The binder covered a chemically mixed surface of the Activator of Hsp90 ATPase homologue 1/2-like C-terminal domain-containing protein from Proteiniclasticum. An acidic loop and a nearby strand lay against its first helix, while its second helix crossed a charged loop and a patch of aromatic, aliphatic and polar side chains. No design was made or assayed, and all structures and binding effects were computed.

Target sequence: MNKDAIKICVKLPAVTKTVYETMLDPTKICFWRVPKDMECTLHEFQPFVGGWIRISLTYLDDTQVGKTGEHTDTYHGRFMELKPYEKIVEELQFESAEESLKNRMTLTFLLEEIKEGTKLTVIHEGLPESISMKDNEQGWLEALEQLRKILLLKEETIL

Starting sequence of the 64-residue minibinder: MTIEEAKREIRQRMIVETEQEMELNRQLIQYMKHTGEGTDADVDAVKDRIQDLIIVLLALKEQQ

In silico complex, binder last:
Amino acid sequence: MNKDAIKICVKLPAVTKTVYETMLDPTKICFWRVPKDMECTLHEFQPFVGGWIRISLTYLDDTQVGKTGEHTDTYHGRFMELKPYEKIVEELQFESAEESLKNRMTLTFLLEEIKEGTKLTVIHEGLPESISMKDNEQGWLEALEQLRKILLLKEETIL
Amino acid sequence: MTIEEAKREIRQRMIVETEQEMELNRQLIQYMKHTGEGTDADVDAVKDRIQDLIIVLLALKEQQ
């Protein structure tokens, strides 16, 4: 029943503990959790249940209009569930004067051990109707590719 | 100056240079979009370069 949901599965070359800790590391959020046409500013990221999240994504092309004003998509929310090495749930909302953009979104990350490392499933529910599901899915794919690259760096720097 | 101090200085300079190249590429995107110079593919290539530089920057910072 979630026709407004995006579901993406990727395989990452690290164990679930490493993936989980990297995804919840505030110092790394703006290096991966951003589409390639934007840049990221982290305002709040408190990785504990009930902790605050607030992030701004700003278009590199300043002729584009963002969802929340100017060239920026700003959203905030809370961590709803943190199951170590297995699950992250966030509830998020765009900071917009437009009611159609104020939907509460649920972002779920599921981590499963596999032979090759980790199977990460991203489920993004409750997207406002005005947001293209294809564009949002593409943005996640770009972010997850950056996450993969970051995880490969950790393997090379251990020595 | 020790070898380790020299390595830290080189790494810090590389961080600054990487940040500067990222900023120049952001400015290039804005220039192309405001003037109409360059194709969509040219802009996309600059975005890809910024993505590569982000990874380089993280790699440099993780060694500090």

Each mutant carried one substitution in the binder and was compared with the parent, the best design up to that point.

## Histidine at position 26

p.Arg26His was predicted to weaken binding greatly. Arg26, in the binder's first helix, formed a salt bridge with target Glu39 and rested against target Leu60. Histidine is shorter and mostly uncharged, so it was probably a poor partner for the glutamate, although the mutant could not be placed reliably enough to assign new contacts. The starting design remained the parent.

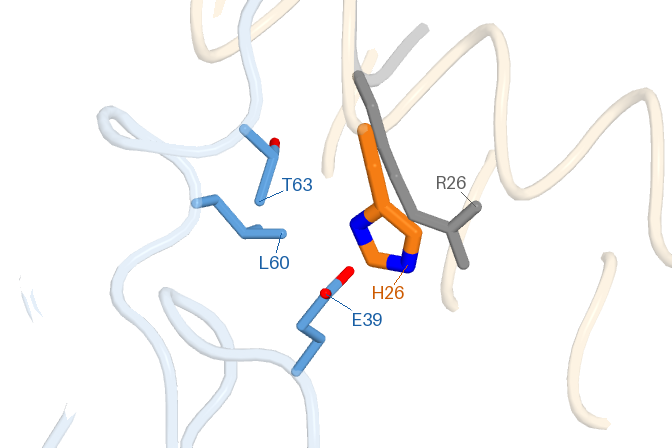
The p.Arg26His site, with the old side chain in gray, the new one in orange and target Glu39, Leu60 and Thr63 in blue. Each close-up shows one of several predicted models, with close polar atoms joined by dashes; the text counts only contacts that most of the models share.

## Asparagine at position 30

Predicted binding by the p.Gln30Asn mutant surpassed that of the parent. Gln30, in the first helix, had simply leaned on target Asp62. Asn30 kept that contact and hydrogen-bonded to the backbone of target Leu60 and Asp62, while binder Ile29 gained a contact with target Asp61. Shortening the side chain by one methylene apparently put the amide at a suitable distance from the loop backbone. This mutant became the parent.

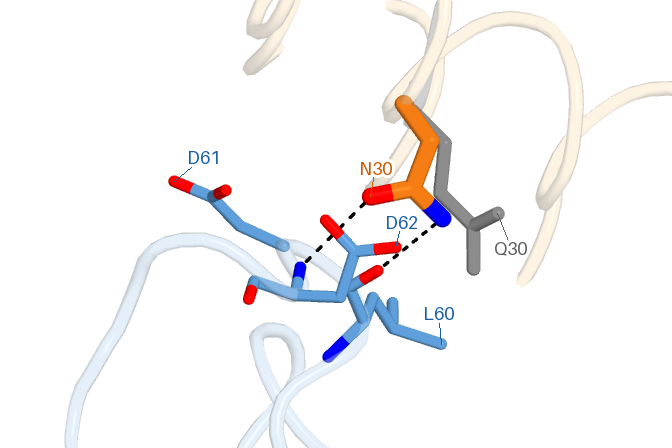
Close-up of p.Gln30Asn with target Leu60, Asp61 and Asp62.

## Leucine at position 61

p.Lys61Leu appeared inconsequential for modelled binding. Lys61, near the end of the second helix, only grazed target Phe31, whereas leucine settled against the ring. Binder Gln63, however, lost the contact it made with target Ile158 in the parent. The added nonpolar contact brought no net benefit, and Lys61 was kept.

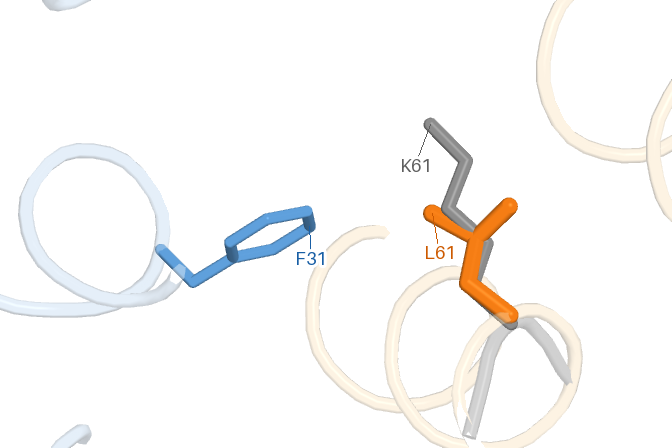
Close-up of p.Lys61Leu with target Phe31.

## Aspartate at position 55

The model suggested that p.Ile55Asp severely hindered recognition of the target. Ile55, in the second helix, lay against target Gln146, Lys149 and Leu153, and the mutant yielded no dependable arrangement of the complex. A short carboxylate would be costly to bury against leucine and the hydrocarbon portions of the other side chains, even with a lysine nearby. The substitution was discarded.

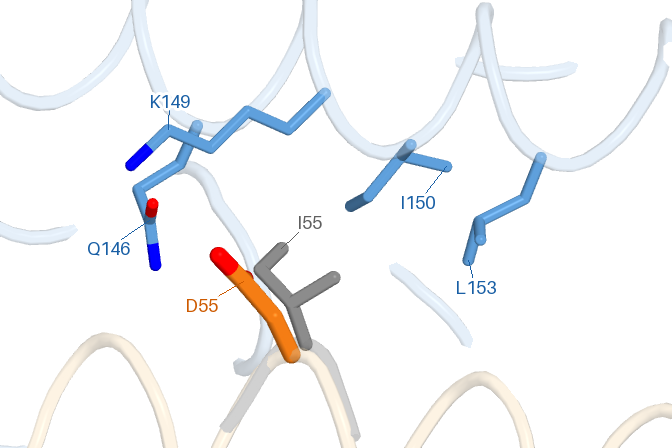
The p.Ile55Asp mutant laid onto the parent's pose, with target Gln146, Lys149, Ile150 and Leu153.

## Valine at position 55

With p.Ile55Val, predicted binding weakened. Valine retained the contacts with target Lys149 and Leu153 but no longer reached Gln146. Because it keeps the branching and nonpolar character of isoleucine while lacking one carbon, the result suggested that the site needed to be filled completely. Ile55 stayed in place.

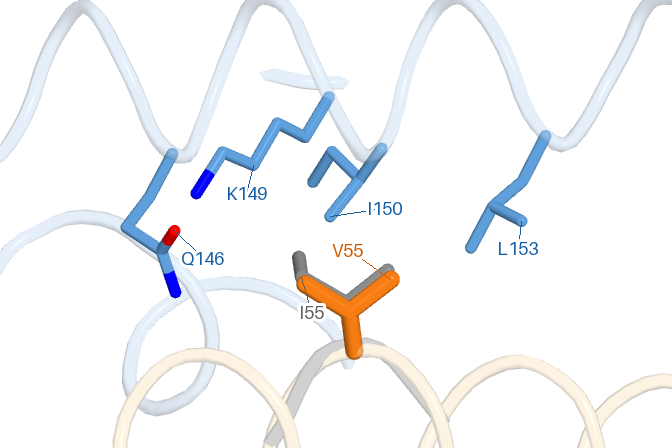
Close-up of p.Ile55Val with target Gln146, Lys149, Ile150 and Leu153.

## Lysine at position 57

When p.Leu57Lys was introduced, the computed verdict for binding was essentially no change. Lysine lay against target Phe31 as leucine had, and binder Lys61 also came to rest on the ring. The methylene chain of lysine can supply a nonpolar contact while its amine stays in water, which may explain the tolerance at this second-helix position. The parent was retained.

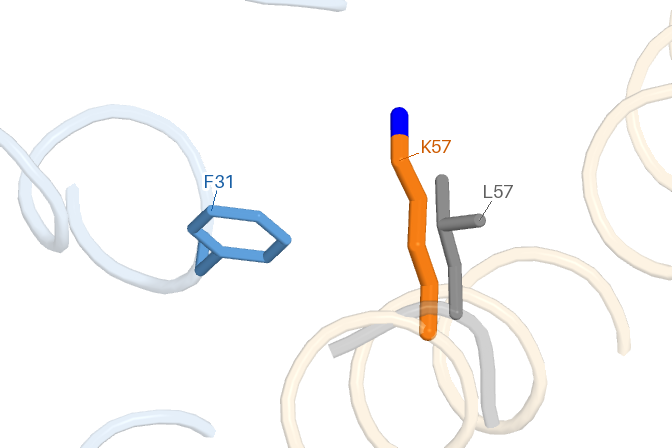
Close-up of p.Leu57Lys with target Phe31.

## Arginine at position 33

p.Lys33Arg left predicted binding about the same. In the current parent, Lys33 of the first helix both lay against target Asp61 and formed a salt bridge with it. Arginine reproduced both interactions, so either long, positively charged side chain seemed to suit the acidic loop. Lys33 was kept.

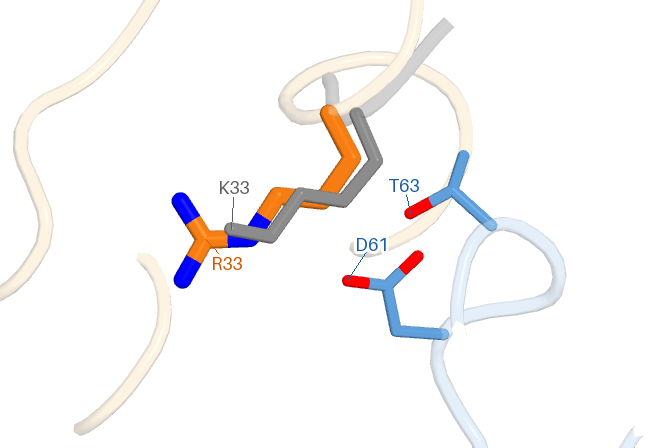
Close-up of p.Lys33Arg with target Asp61 and Thr63.

## Phenylalanine at position 33

Predicted binding by the p.Lys33Phe mutant fell far behind that of the parent. The ring still touched target Asp61, but the salt bridge disappeared, as did the contact of binder Ile29 with that aspartate. Closer contact between binder Arg26 and target Glu39 did not compensate. Set beside the arginine result, this implied that position 33 needed positive charge more than bulk, and the mutant was dropped.

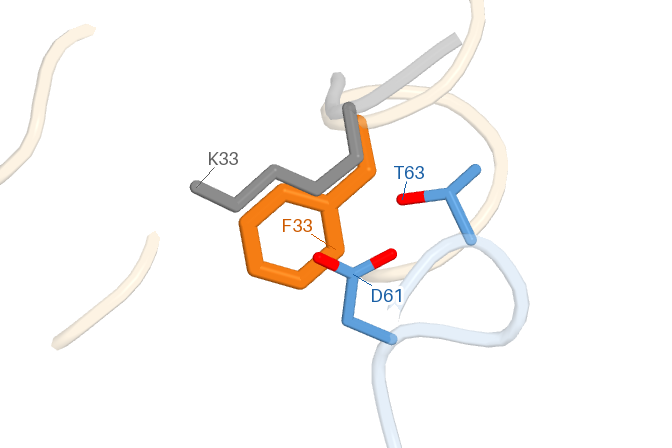
Close-up of p.Lys33Phe with target Asp61 and Thr63.

## Histidine at position 26, with Asn30

p.Arg26His appeared detrimental to modelled binding in the Asn30 parent, although less severely than in the starting design. This time the complex could be placed: histidine touched target Leu60 and hydrogen-bonded to its backbone, but the salt bridge to target Glu39 was gone. The new bond apparently could not replace the charge pair, and Arg26 was retained.

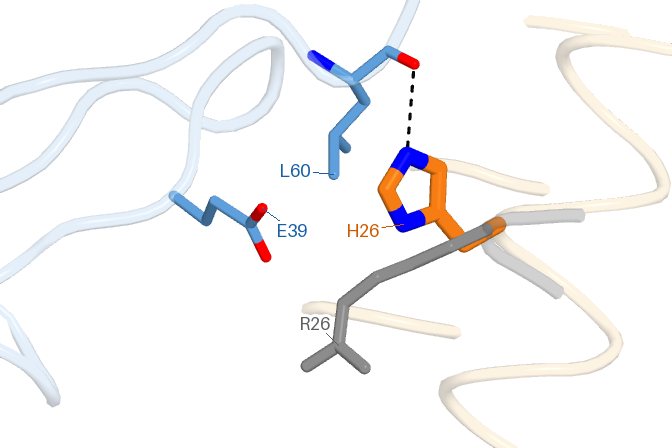
Close-up of p.Arg26His with target Glu39 and Leu60.

## Leucine at position 47

The model suggested that p.Lys47Leu strongly hindered recognition of this target surface. Lys47, in the second helix, lay against target Asp37, but the position of the mutant on the target was too uncertain to interpret. Removing a positive charge beside an aspartate might have been unfavorable in this parent, although no salt bridge had been seen and the contacts did not explain so large a loss. The parent stood.

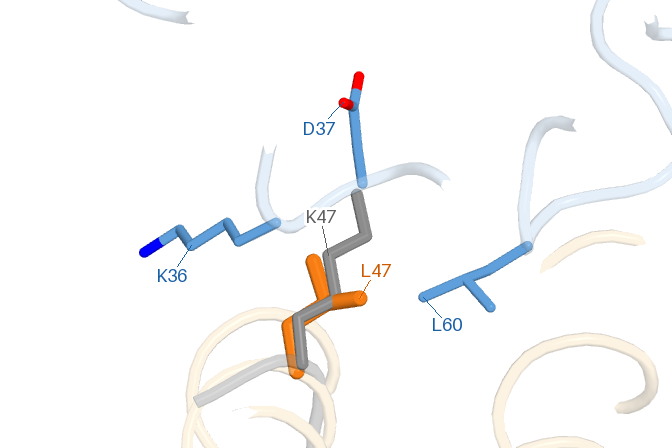
The p.Lys47Leu mutant laid onto the parent's pose, with target Lys36, Asp37 and Leu60.

## Methionine at position 58

With p.Leu58Met, computed binding weakened. Leu58, in the second helix, sat against target Phe31 and Ile150. Methionine kept both and extended to target Lys28 and Leu153. Elsewhere, binder Arg26 lay closer against target Glu39, and binder Gln63 lost target Ile158. Wider contact thus did not mean a better design, perhaps because the flexible methionine fitted less snugly than branched leucine. Leu58 was kept.

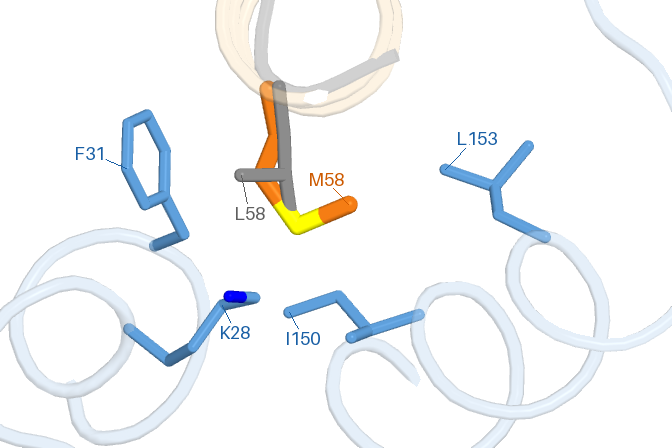
Close-up of p.Leu58Met with target Lys28, Phe31, Ile150 and Leu153.

## Isoleucine at position 44

For p.Asp44Ile, the predicted verdict was impaired binding. Asp44, early in the second helix, formed a salt bridge with target Lys36, a residue that isoleucine merely brushed. Binder Gln63 again lost target Ile158. Although binder Asp48 also paired with Lys36, the charge at position 44 seemed to make its own contribution, and the aspartate was retained.

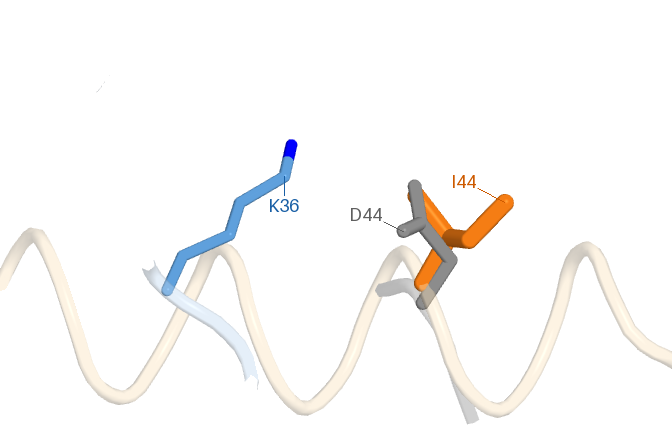
Close-up of p.Asp44Ile with target Lys36.

## Serine at position 55

p.Ile55Ser was predicted to weaken binding sharply. Serine made only glancing contact with target Gln146 and Lys149 and none with Leu153. Binder Gln51 also lost its close contact and backbone hydrogen bond with Gln146, and binder Gln63 lost target Ile158. A small polar residue presumably left the site underfilled and loosened the neighboring interactions. The substitution was not adopted.

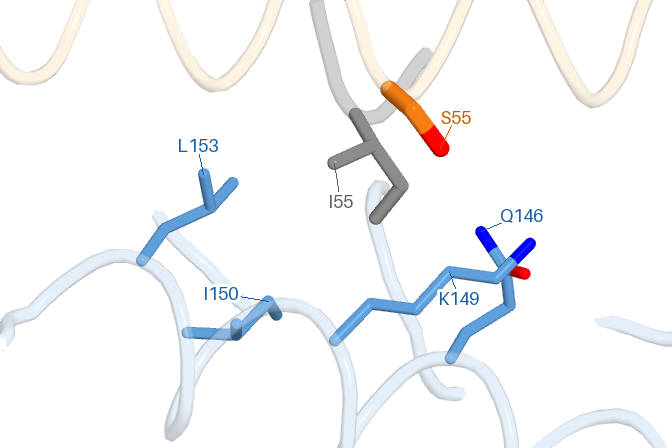
Close-up of p.Ile55Ser with target Gln146, Lys149, Ile150 and Leu153.

## Leucine at position 7

Predicted binding by the p.Lys7Leu mutant resembled that of the parent. Lys7, early in the first helix, had only skimmed the target's terminal Leu159, and leucine found no lasting partner. The contact between binder Gln63 and target Ile158 lapsed here too, which suggested that its loss alone cost little. Lys7 was kept.

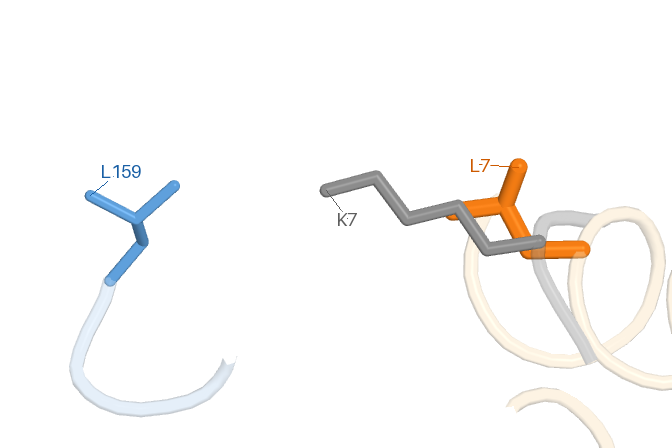
Close-up of p.Lys7Leu with target Leu159.

## Lysine at position 54

p.Ile54Lys appeared beneficial to modelled binding. Both side chains lay against target Phe31 from the second helix, and the only other change was the loss of a hydrogen bond from binder Gln51 to target Gln146. The contacts therefore did not explain the gain. One possibility was that lysine, lacking the beta branch of isoleucine, sat more comfortably in the helix while still covering the ring. This mutant, carrying p.Gln30Asn + p.Ile54Lys, became the parent.

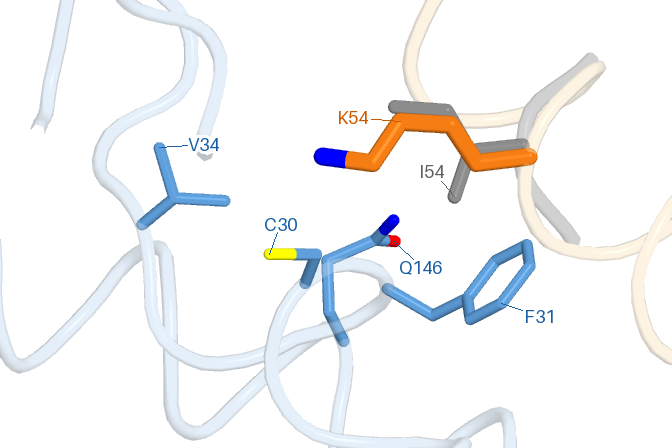
Close-up of p.Ile54Lys with target Cys30, Phe31, Val34 and Gln146.

## Leucine at position 47, with Lys54

The model suggested that p.Lys47Leu did not appreciably affect recognition in the new parent. Lys47 now lay against target Lys36 as well as Asp37, and leucine kept both contacts, while binder Asn30 lost its close contact with target Asp62. The contrast with the earlier large loss showed that the prediction depended on the background, and that a positive charge here was not a general requirement. Lys47 was retained.

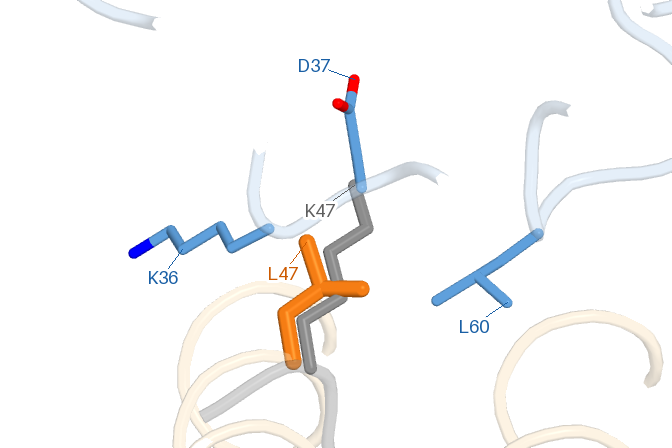
Close-up of p.Lys47Leu with target Lys36, Asp37 and Leu60.

## Leucine at position 54

With p.Lys54Leu, predicted binding held steady. Leucine maintained the contact with target Phe31, binder Gln51 regained its hydrogen bond to target Gln146, and binder Arg26 lay closer against target Glu39. Since an uncharged residue did about as well as lysine, charge was unlikely to account for the earlier gain. Both residues favor helices and lack a beta branch, consistent with an explanation based on shape. Lys54 was kept.

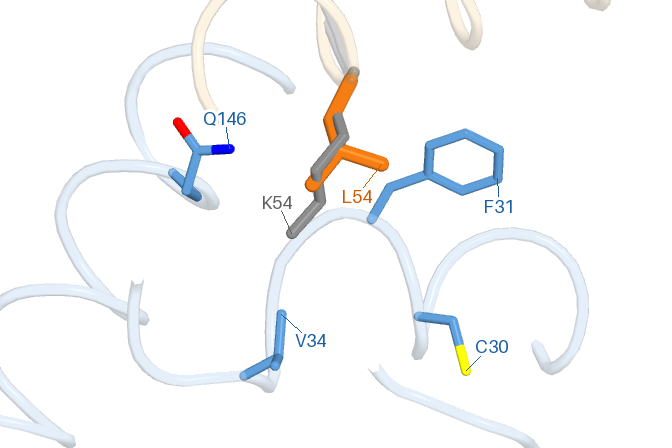
Close-up of p.Lys54Leu with target Cys30, Phe31, Val34 and Gln146.

## Methionine at position 62

When p.Glu62Met was introduced, the computed verdict for binding was improvement. Glu62, near the binder's C terminus, had formed a salt bridge with target Lys28. Methionine gave this up and only lightly touched target Lys28 and Leu153, but binder Leu58 gained a contact with Leu153. The charge pair may have been worth little at the edge of the interface, and the benefit may have come indirectly from better seating of Leu58. This mutant became the parent.

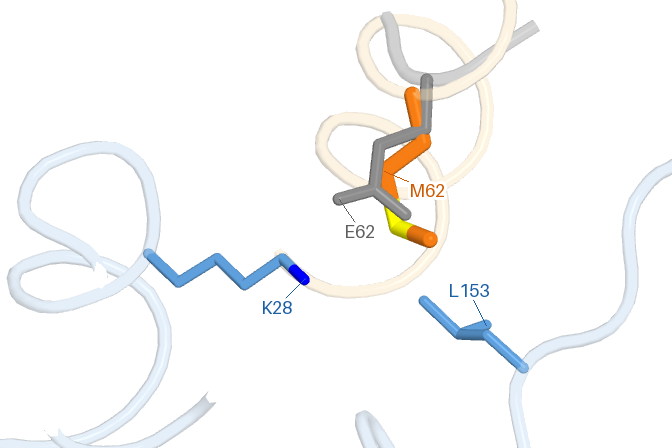
Close-up of p.Glu62Met with target Lys28 and Leu153.

## Tyrosine at position 55

p.Ile55Tyr was predicted to weaken binding substantially. Ile55 now contacted target Gln146, Lys149, Ile150 and Leu153, of which tyrosine retained only Lys149. Binder Asp44 lost its salt bridge to target Lys36, and binder Lys47 left target Lys36 and Asp37. In return, binder Gln51 hydrogen-bonded to the backbone of Lys36, and binder Met62 settled against target Lys28 and Leu153. These scattered changes suggested that the ring was too large and had displaced the helix. The parent was retained.

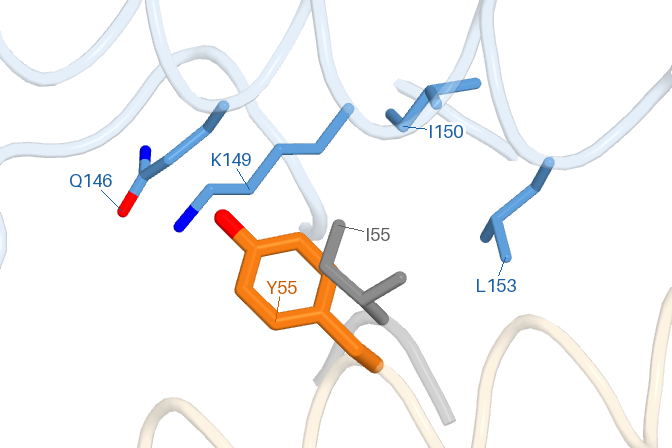
Close-up of p.Ile55Tyr with target Gln146, Lys149, Ile150 and Leu153.

## The resulting design

The best design carried p.Gln30Asn + p.Ile54Lys + p.Glu62Met. Its predicted binding was far better than that of the starting design, and its interface was modelled with confidence.

Final sequence: MTIEEAKREIRQRMIVETEQEMELNRQLINYMKHTGEGTDADVDAVKDRIQDLKIVLLALKMQQ

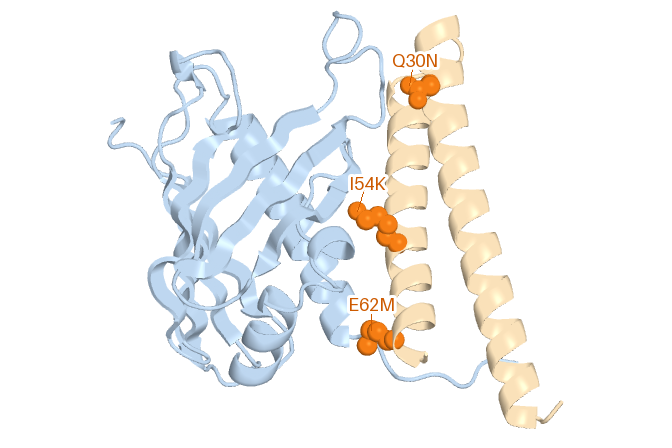
The final complex, with the target in pale blue, the binder in pale orange and the side chains that differ from the start as orange spheres.

## What the predictions favored

Along the binder's first helix, the predictions favored polar complementarity: arginine at position 26 for target Glu39, lysine or arginine at 33 for target Asp61, and asparagine at 30 for the backbone of target Leu60 and Asp62. Histidine at 26 and phenylalanine at 33, which each removed a salt bridge, were disfavored.

Along the second helix, they favored aspartate at 44 opposite target Lys36 and a closely fitted nonpolar center. Isoleucine at 55 suited the site formed by target Gln146, Lys149, Ile150 and Leu153, where smaller, polar, acidic and aromatic replacements all fared worse. Leucine was preferred to methionine at 58, against target Phe31 and Ile150. Around Phe31, positions 54, 57 and 61 accepted either lysine or leucine, and lysine was preferred to isoleucine at 54. Methionine was favored over glutamate at 62, position 7 mattered little, and lysine was the safer choice at 47, where leucine was tolerated in only one background.

Binder Ile29, His34, Asp48, Gln51, Asp52 and Ala59 were among the other residues contacting the target, but they were never varied. Overall, the predictions favored preserving the fit at positions 55 and 58 and the charge pairs at 26, 33 and 44, and avoiding nonpolar replacements for those charges.